Nanobody mutations at the surface of a Mut7-C RNase domain protein

The target was a bacterial Mut7-C RNase domain-containing protein, possibly a single domain of it.

Target sequence: MNTTNPIIFVADTMLGKLARYLRIMGYDTFYQTSYPDQRLSELVKEGRILLTRNHETANQYLNSIFVDCDLVKDQLKAVDKSLKLTRDRRDWFTRCIVCNSPLSKAELEVARQNVPDFVFSKYHERIVFCPTCKRFYWPGSHRERMVERLTDWGY

Starting nanobody (VHH): QWQLVESGGGLVQAGGSLRLSCTASGRTISDDEMGWYRQTAGNEREWVAFIEDGDWIFYADSVKGRFTISRDNAKNTVYLQMNSLKPEDTAVYYCARLSTKGGSSDFKYYWGQGTPVTVSS

Structure prediction before any mutation:
Amino acid sequence: MNTTNPIIFVADTMLGKLARYLRIMGYDTFYQTSYPDQRLSELVKEGRILLTRNHETANQYLNSIFVDCDLVKDQLKAVDKSLKLTRDRRDWFTRCIVCNSPLSKAELEVARQNVPDFVFSKYHERIVFCPTCKRFYWPGSHRERMVERLTDWGY
Amino acid sequence: QWQLVESGGGLVQAGGSLRLSCTASGRTISDDEMGWYRQTAGNEREWVAFIEDGDWIFYADSVKGRFTISRDNAKNTVYLQMNSLKPEDTAVYYCARLSTKGGSSDFKYYWGQGTPVTVSS
């Protein structure tokens, strides 16, 4: 039996945009705008790689990546340099960008009832659902802009 | 408050053409998801054509090849060019803006007043 030890992250409060792009690429990336005391330590103990812009915090955790860049493009490059991020686009858009939960394929009649009618007409079985936050997503122009941006960055 | 105002409807013979216009006031619509719907008496509105952000254009099967949606950002206007009109295209045509909040199911439509189109045989 083969097992996979997937790369999972926690991002400090200053890295929300980076967390969003890692989620777009399919990575389990924990992110909050504030952390209670010891919460980061707990998440790292769970096996998450800490992404941080704080040099002292990065030195405190062996399993961390220091990202001292302002632009999310450069932050993503720094993570990619430390560990090789996937170039397999089949993992893209498999995870909710809002709540980090894995997305599920939406049942067709449920999707029909919960998305705009032209969206259902165009996208049907490609509509996906977050079981946690109850959002439906589809591969429209907003997704295409995210794909174009990542493509331009080399992914 | 902002609004959408349709114009260009009227009476036309089958096989003819019309161009509908939808002009926004109080809001720039150049990056909005915009479309055209139509409604016959006693029926629900049905989508006809939609333009998402930029170049993403969609048509209902019943109008493909005959209708063209476009926008002119300098005039803050969306058009529907309707060619090869048929009597079954007779309806009140509505301009719509769709707000999807980032491509999610939390959406809302904003409608114009409608412009009637009659296609006689």

The site on the target included a largely helical stretch from Pro116 to Lys122, a strand bearing Phe136, and a loop leading into the helix of Ser141, His142 and Arg145. Nothing was measured experimentally; all structures and binding effects were computed predictions. Each mutant was compared with the parent sequence, the best design up to that point, and mutations were carried forward only where stated.

1. Glu52Leu changed a binder CDR2 residue that lay against target Phe118 and hydrogen-bonded to the side chain and backbone of Ser141. The mutant was comparable to the parent sequence by the score. Leucine retained only the Phe118 contact, while binder Phe107 reached target Asn114. The lost hydrogen bonds apparently offered little net benefit, perhaps because burying a carboxylate is costly.

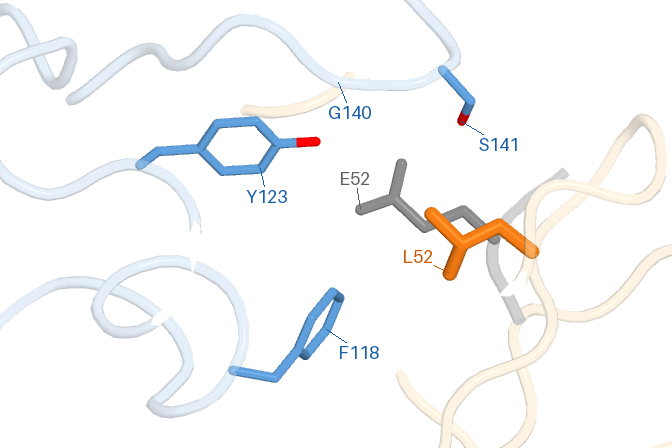
Glu52Leu, with the old side chain in gray, the new one in orange, and target Phe118, Tyr123, Gly140 and Ser141 in blue. These views use one predicted model apiece and draw its polar contacts as dashes; some don't hold up in repeat predictions, and the text doesn't count them.

2. Tyr109Ile replaced a CDR3 ring that only grazed target Pro116, Asp117 and Phe118. By the score, it was inferior. The complex could not be modelled reliably, so no new contacts were available to explain the result.

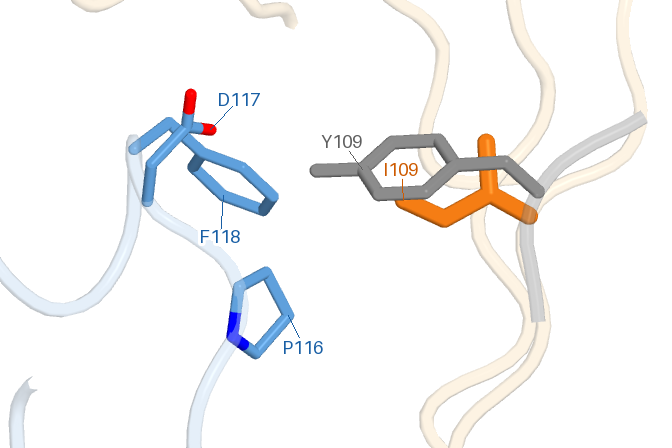
Tyr109Ile beside target Pro116, Asp117 and Phe118.

3. Asp53Glu lengthened the CDR2 acid that formed a salt bridge with target Arg145. The score was essentially unchanged. Glutamate made the same bridge, suggesting that the flexible arginine could accommodate either length.

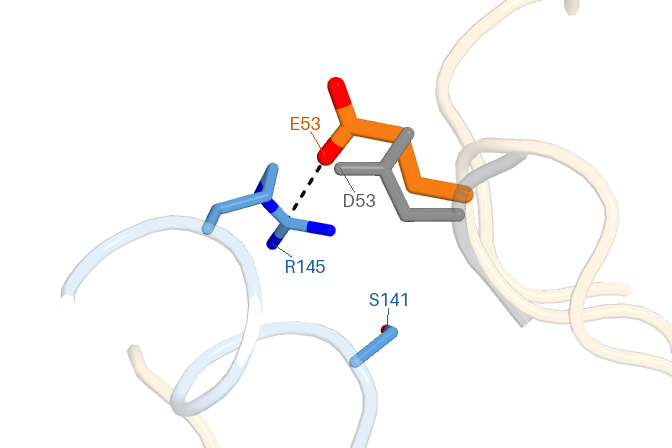
Asp53Glu with target Ser141 and Arg145.

4. Gly102Phe added a ring where CDR3 had only brushed target His142. This mutant was far superior by the score and became the parent sequence. The phenylalanine settled against target Arg20, Ile97, Val98 and Met146, and binder Glu33 and Thr100 gained hydrogen bonds to target His142. Covering a mostly hydrophobic patch beyond the reach of glycine probably drove the gain.

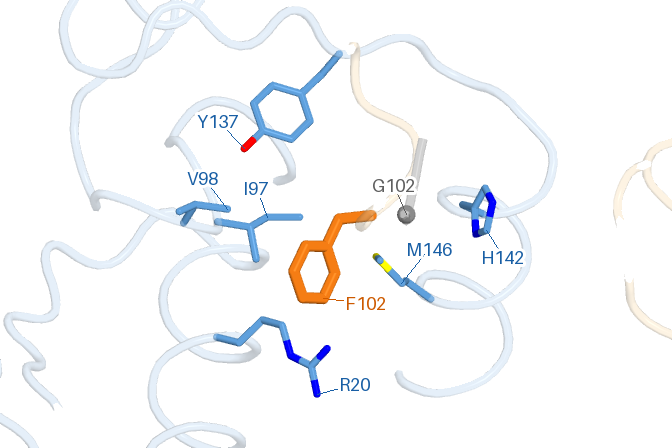
Gly102Phe among target Arg20, Ile97, Val98, His142 and Met146.

5. Phe58Leu removed a CDR2 ring that rested on target Phe118 and Lys122. It proved far inferior by the score. Leucine still met both residues and binder Trp56 gained contact with Lys122, but Trp56 lost target Gly140 and binder Trp47 lost target Ser121. A broad, flat side chain may have been needed to keep the neighboring tryptophans seated.

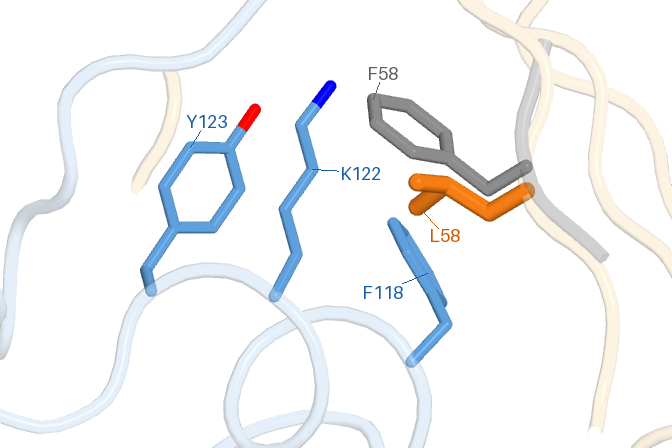
Phe58Leu near target Phe118, Lys122 and Tyr123.

6. Phe58Tyr added a hydroxyl to the same ring beside target Phe118 and Lys122. The result was superior by the score, and the mutation was kept. Tyrosine preserved both contacts and also touched and hydrogen-bonded to target Tyr123. The likely advantage was a new polar interaction at no cost to aromatic packing.

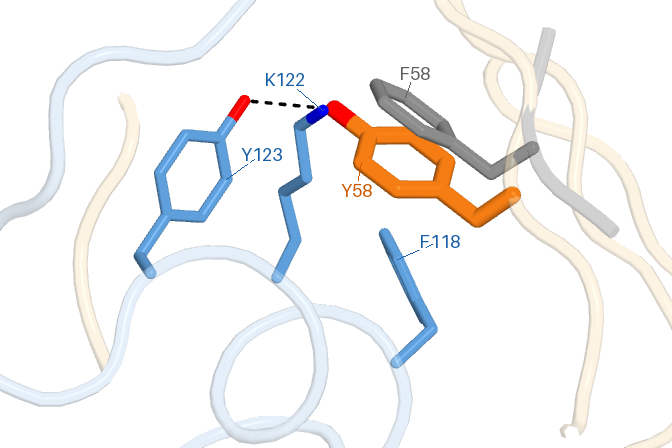
Phe58Tyr near target Phe118, Lys122 and Tyr123.

7. Glu52Trp exchanged the acid contacting target Phe118 and Ser141 for an indole. By the score, the mutant was far inferior. Tryptophan touched only Ser141, without hydrogen bonds. Binder Glu33 also lost its hold on target His142, and framework Tyr37 its hydrogen bond to target Asp117. Since leucine had been tolerated, excess bulk disturbing the wider interface seemed a likelier cause than loss of the acid.

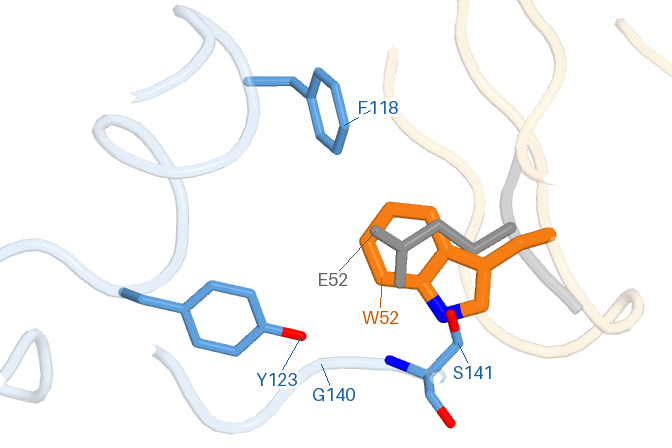
Tryptophan replacing binder Glu52, with target Phe118, Tyr123, Gly140 and Ser141.

8. Leu98Tyr enlarged a CDR3 residue seated against target Pro116 and Phe118. It was inferior to the parent sequence by the score. Tyrosine reached the same pair, but the hydrogen bond from binder Thr100 to target His142 disappeared. The larger, more polar side chain may have fitted poorly in a space suited to leucine.

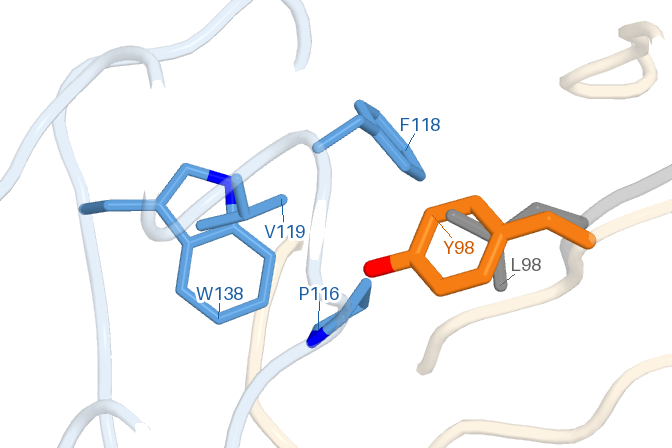
Leu98Tyr with target Pro116, Phe118, Val119 and Trp138.

9. Glu52Leu/Thr100Ile/Phe107Tyr altered CDR2 and CDR3 together. Glu52 had contacted target Phe118 and Ser141, Thr100 had hydrogen-bonded to target His142, and Phe107 had covered target Val115 and Pro116. The combination was superior by the score, and all three mutations entered the parent sequence. Leu52 kept only Phe118, Ile100 traded the hydrogen bond for nonpolar contact with target Trp138 and His142, and Tyr107 extended to target Asn114. Binder Tyr37 also pressed against target Asp117, while binder Glu33 lost packing with His142. Better nonpolar fit may have helped, but no single mutation could be credited; Glu52Leu alone had been neutral in the starting design.

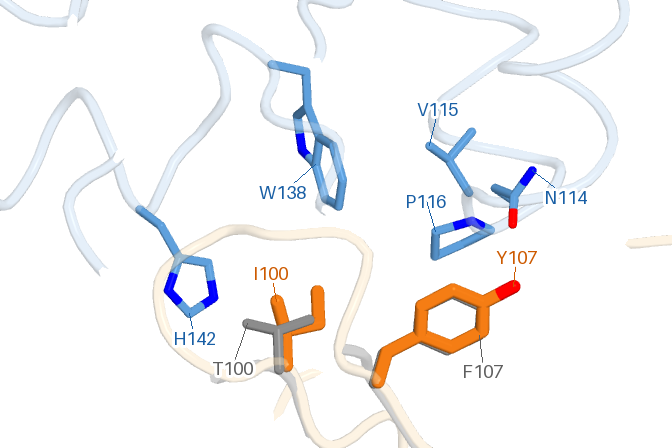
Phe107Tyr and Thr100Ile with target Asn114, Val115, Pro116, Trp138 and His142.

10. Leu98Tyr was applied to the new parent sequence, where leucine still lay against target Pro116 and Phe118. Here it was far inferior by the score. No dependable binding arrangement emerged, leaving the cause uncertain, although tyrosine had now been disfavored in two backgrounds.

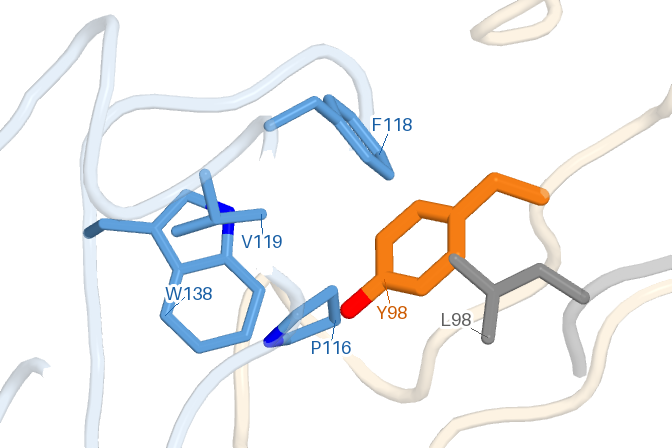
Leu98Tyr beside target Pro116, Phe118, Val119 and Trp138.

11. Phe50Ile replaced a CDR2 ring in contact with target Phe118. The score stayed about level. Isoleucine maintained that contact, though binder Leu98 lost target Pro116 and binder Tyr107 lost target Asn114. A hydrophobic side chain without a ring appeared sufficient here.

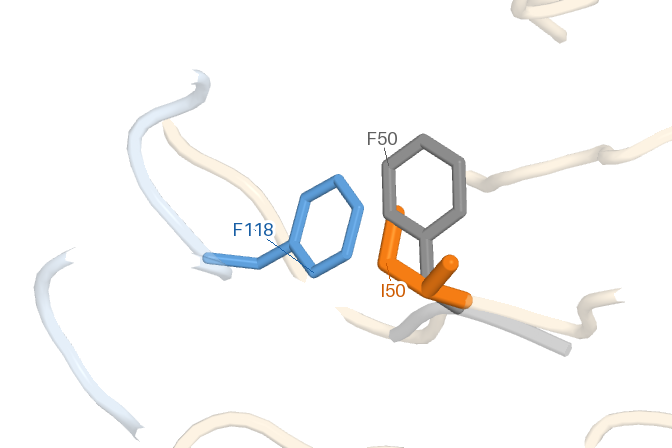
Phe50Ile next to target Phe118.

12. Trp56Asn put a small amide in place of the CDR2 indole spanning target Gly140, Ser141 and Glu144. The mutant came out inferior by the score. Asparagine touched Ser141 and hydrogen-bonded to Glu144 but missed Gly140. Binder Glu33 and Ile100 lost their interactions with target His142, as did binder Tyr107 with target Asn114. The new hydrogen bond probably could not replace the indole's broad coverage.

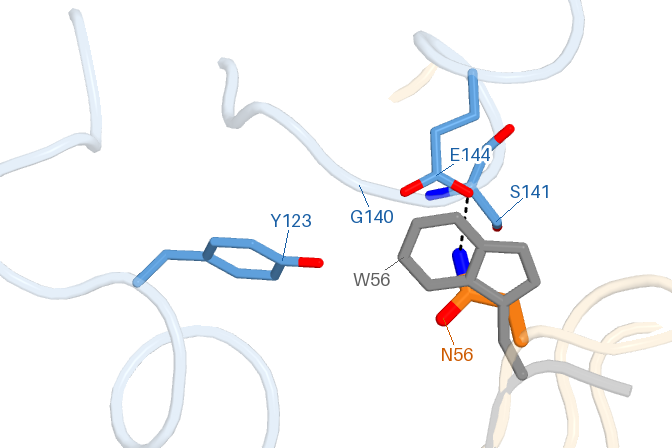
Trp56Asn with target Tyr123, Gly140, Ser141 and Glu144.

13. Ser105Asn changed the CDR3 residue that paired backbone to backbone with target Phe136 and made a further hydrogen bond to its main chain. This was far inferior by the score. Asparagine instead bonded to the backbone of target Cys133 and lay against Arg135, while binder Ser104 took over the pairing. Binder Glu33 switched from target His142 to Ser141, and binder Trp56 lost target Gly140 and Ser141. The loop appeared to have slipped by one residue along the strand, unsettling distant contacts.

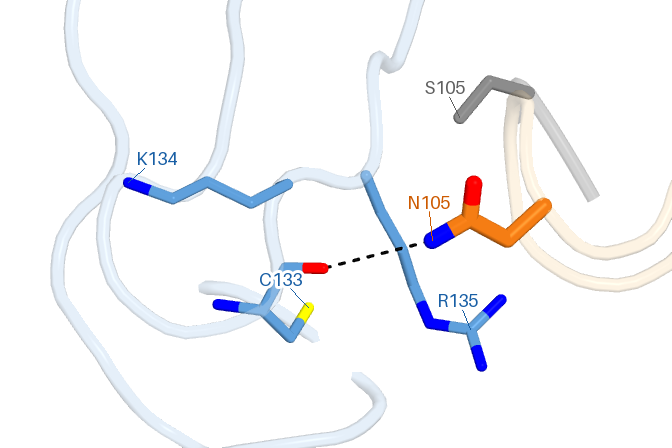
Ser105Asn near target Cys133, Lys134 and Arg135, with the old binder superimposed on the new pose.

14. Gly103Asn gave a side chain to a CDR3 position that skimmed target Phe136, Tyr137, Trp138 and His142. By the score, it was far inferior. Asparagine paired with the backbone of Trp138 and hydrogen-bonded along the target main chain from Gly140 to Arg143. However, binder Phe102 lost target Val98, binder Tyr107 lost target Asn114, and binder Asp106 lost a salt bridge to target Arg135. Glycine may have permitted a loop shape worth more than the added hydrogen bonds.

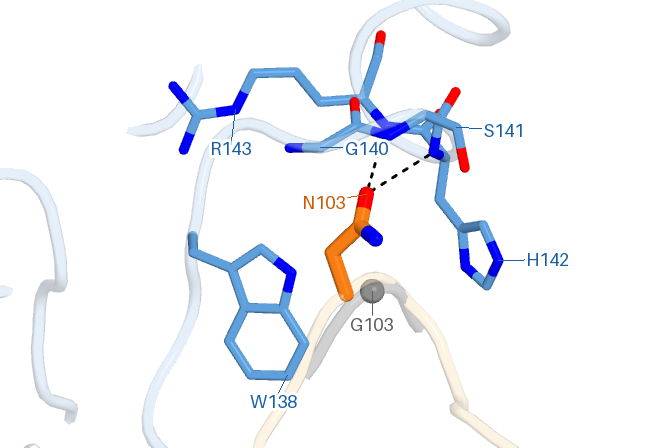
Gly103Asn among target Trp138, Gly140, Ser141, His142 and Arg143.

15. Leu52Phe enlarged the CDR2 leucine adjoining target Phe118. Mutant and parent sequence were roughly equivalent by the score, so leucine stayed. Phenylalanine added contact with target Ser141, while binder Tyr107 lost target Asn114. The position seemed to have room for a single ring, though not for tryptophan's fused pair.

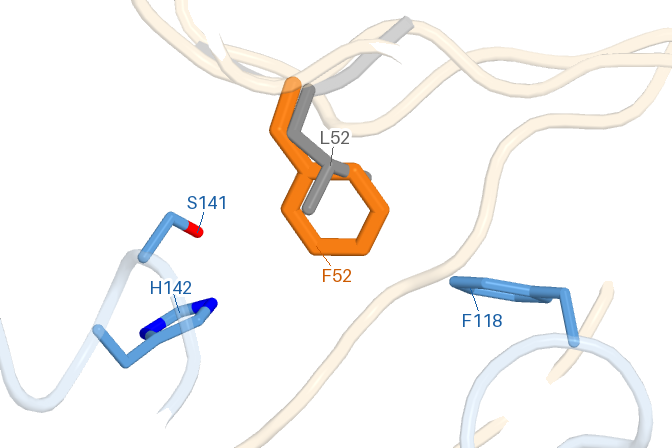
Leu52Phe with target Phe118, Ser141 and His142.

16. Tyr109Asn shortened the CDR3 residue at the fringe of target Pro116, Asp117 and Phe118. The outcome was far inferior by the score. As with isoleucine, the binder could not be placed with confidence. The tyrosine's sparse contacts did not explain this sensitivity; it may have supported the shape of CDR3 itself.

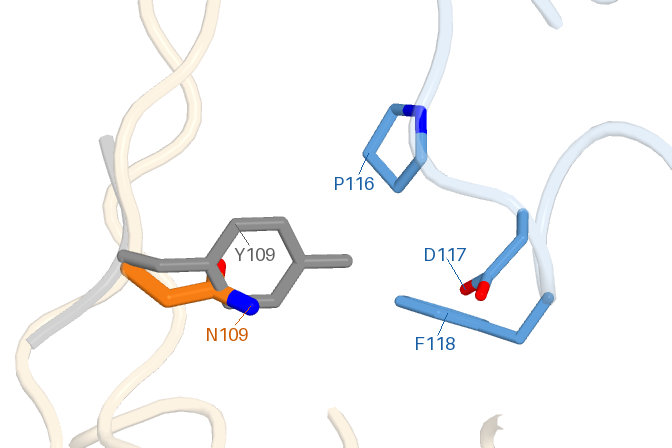
Tyr109Asn overlaid on the earlier design's pose, beside target Pro116, Asp117 and Phe118.

17. Glu33Tyr replaced the CDR1 acid that hydrogen-bonded to target His142. It was superior by the score and was retained. Tyrosine leaned against target Phe118 and hydrogen-bonded to Ser141, and binder Tyr58 gained packing against target Tyr123. Binder Leu52, Ile100 and Phe102 lost contact with target Phe118, His142 and Arg20, respectively. Combining ring packing with a hydrogen bond probably outweighed those losses.

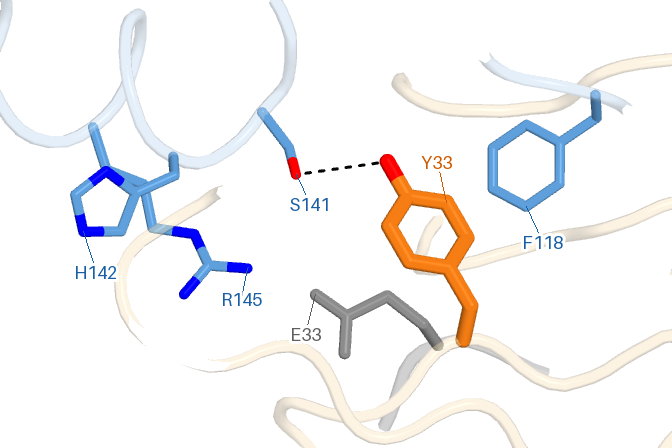
Glu33Tyr with target Phe118, Ser141, His142 and Arg145.

The best design was Glu33Tyr/Glu52Leu/Phe58Tyr/Thr100Ile/Gly102Phe/Phe107Tyr. It was far superior to the start by the score, and its interface was predicted with confidence.

Final sequence: QWQLVESGGGLVQAGGSLRLSCTASGRTISDDYMGWYRQTAGNEREWVAFILDGDWIYYADSVKGRFTISRDNAKNTVYLQMNSLKPEDTAVYYCARLSIKFGSSDYKYYWGQGTPVTVSS

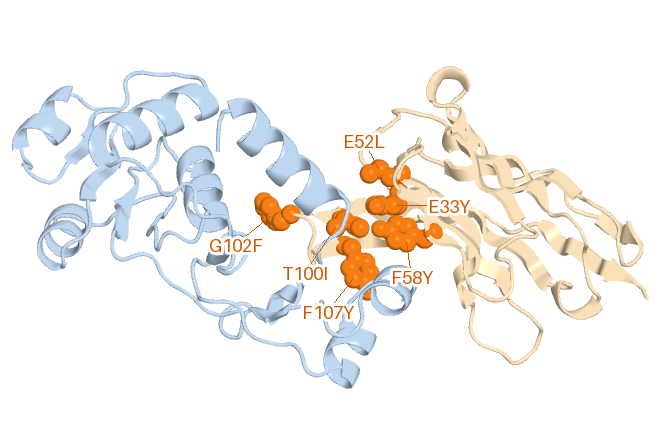
The final complex, with the target in pale blue, the binder in pale orange, and side chains differing from the start as orange spheres.

Overall, the predictions favored a binder that surrounded target Phe118 with aromatic and hydrophobic side chains: Tyr33, Trp47, Tyr58, Leu98, and phenylalanine or isoleucine at 50. Tyrosine suited positions 33 and 58, where it also hydrogen-bonded to target Ser141 and Tyr123. The largest predicted gain came from binder Phe102 covering target Ile97 and Val98. Binder Trp56 supplied broad coverage and Ser105 paired with the target strand, while Leu52, Ile100 and Tyr107 were favored as a group. Either acid served at binder position 53, opposite target Arg145.

Within the binder, the predictions argued against tryptophan at 52, leucine at 58, tyrosine at 98, asparagine in place of Trp56, Gly103 or Ser105, and either tested replacement of Tyr109. New hydrogen bonds were not favored when they came at the expense of broad aromatic packing or the fit of CDR3.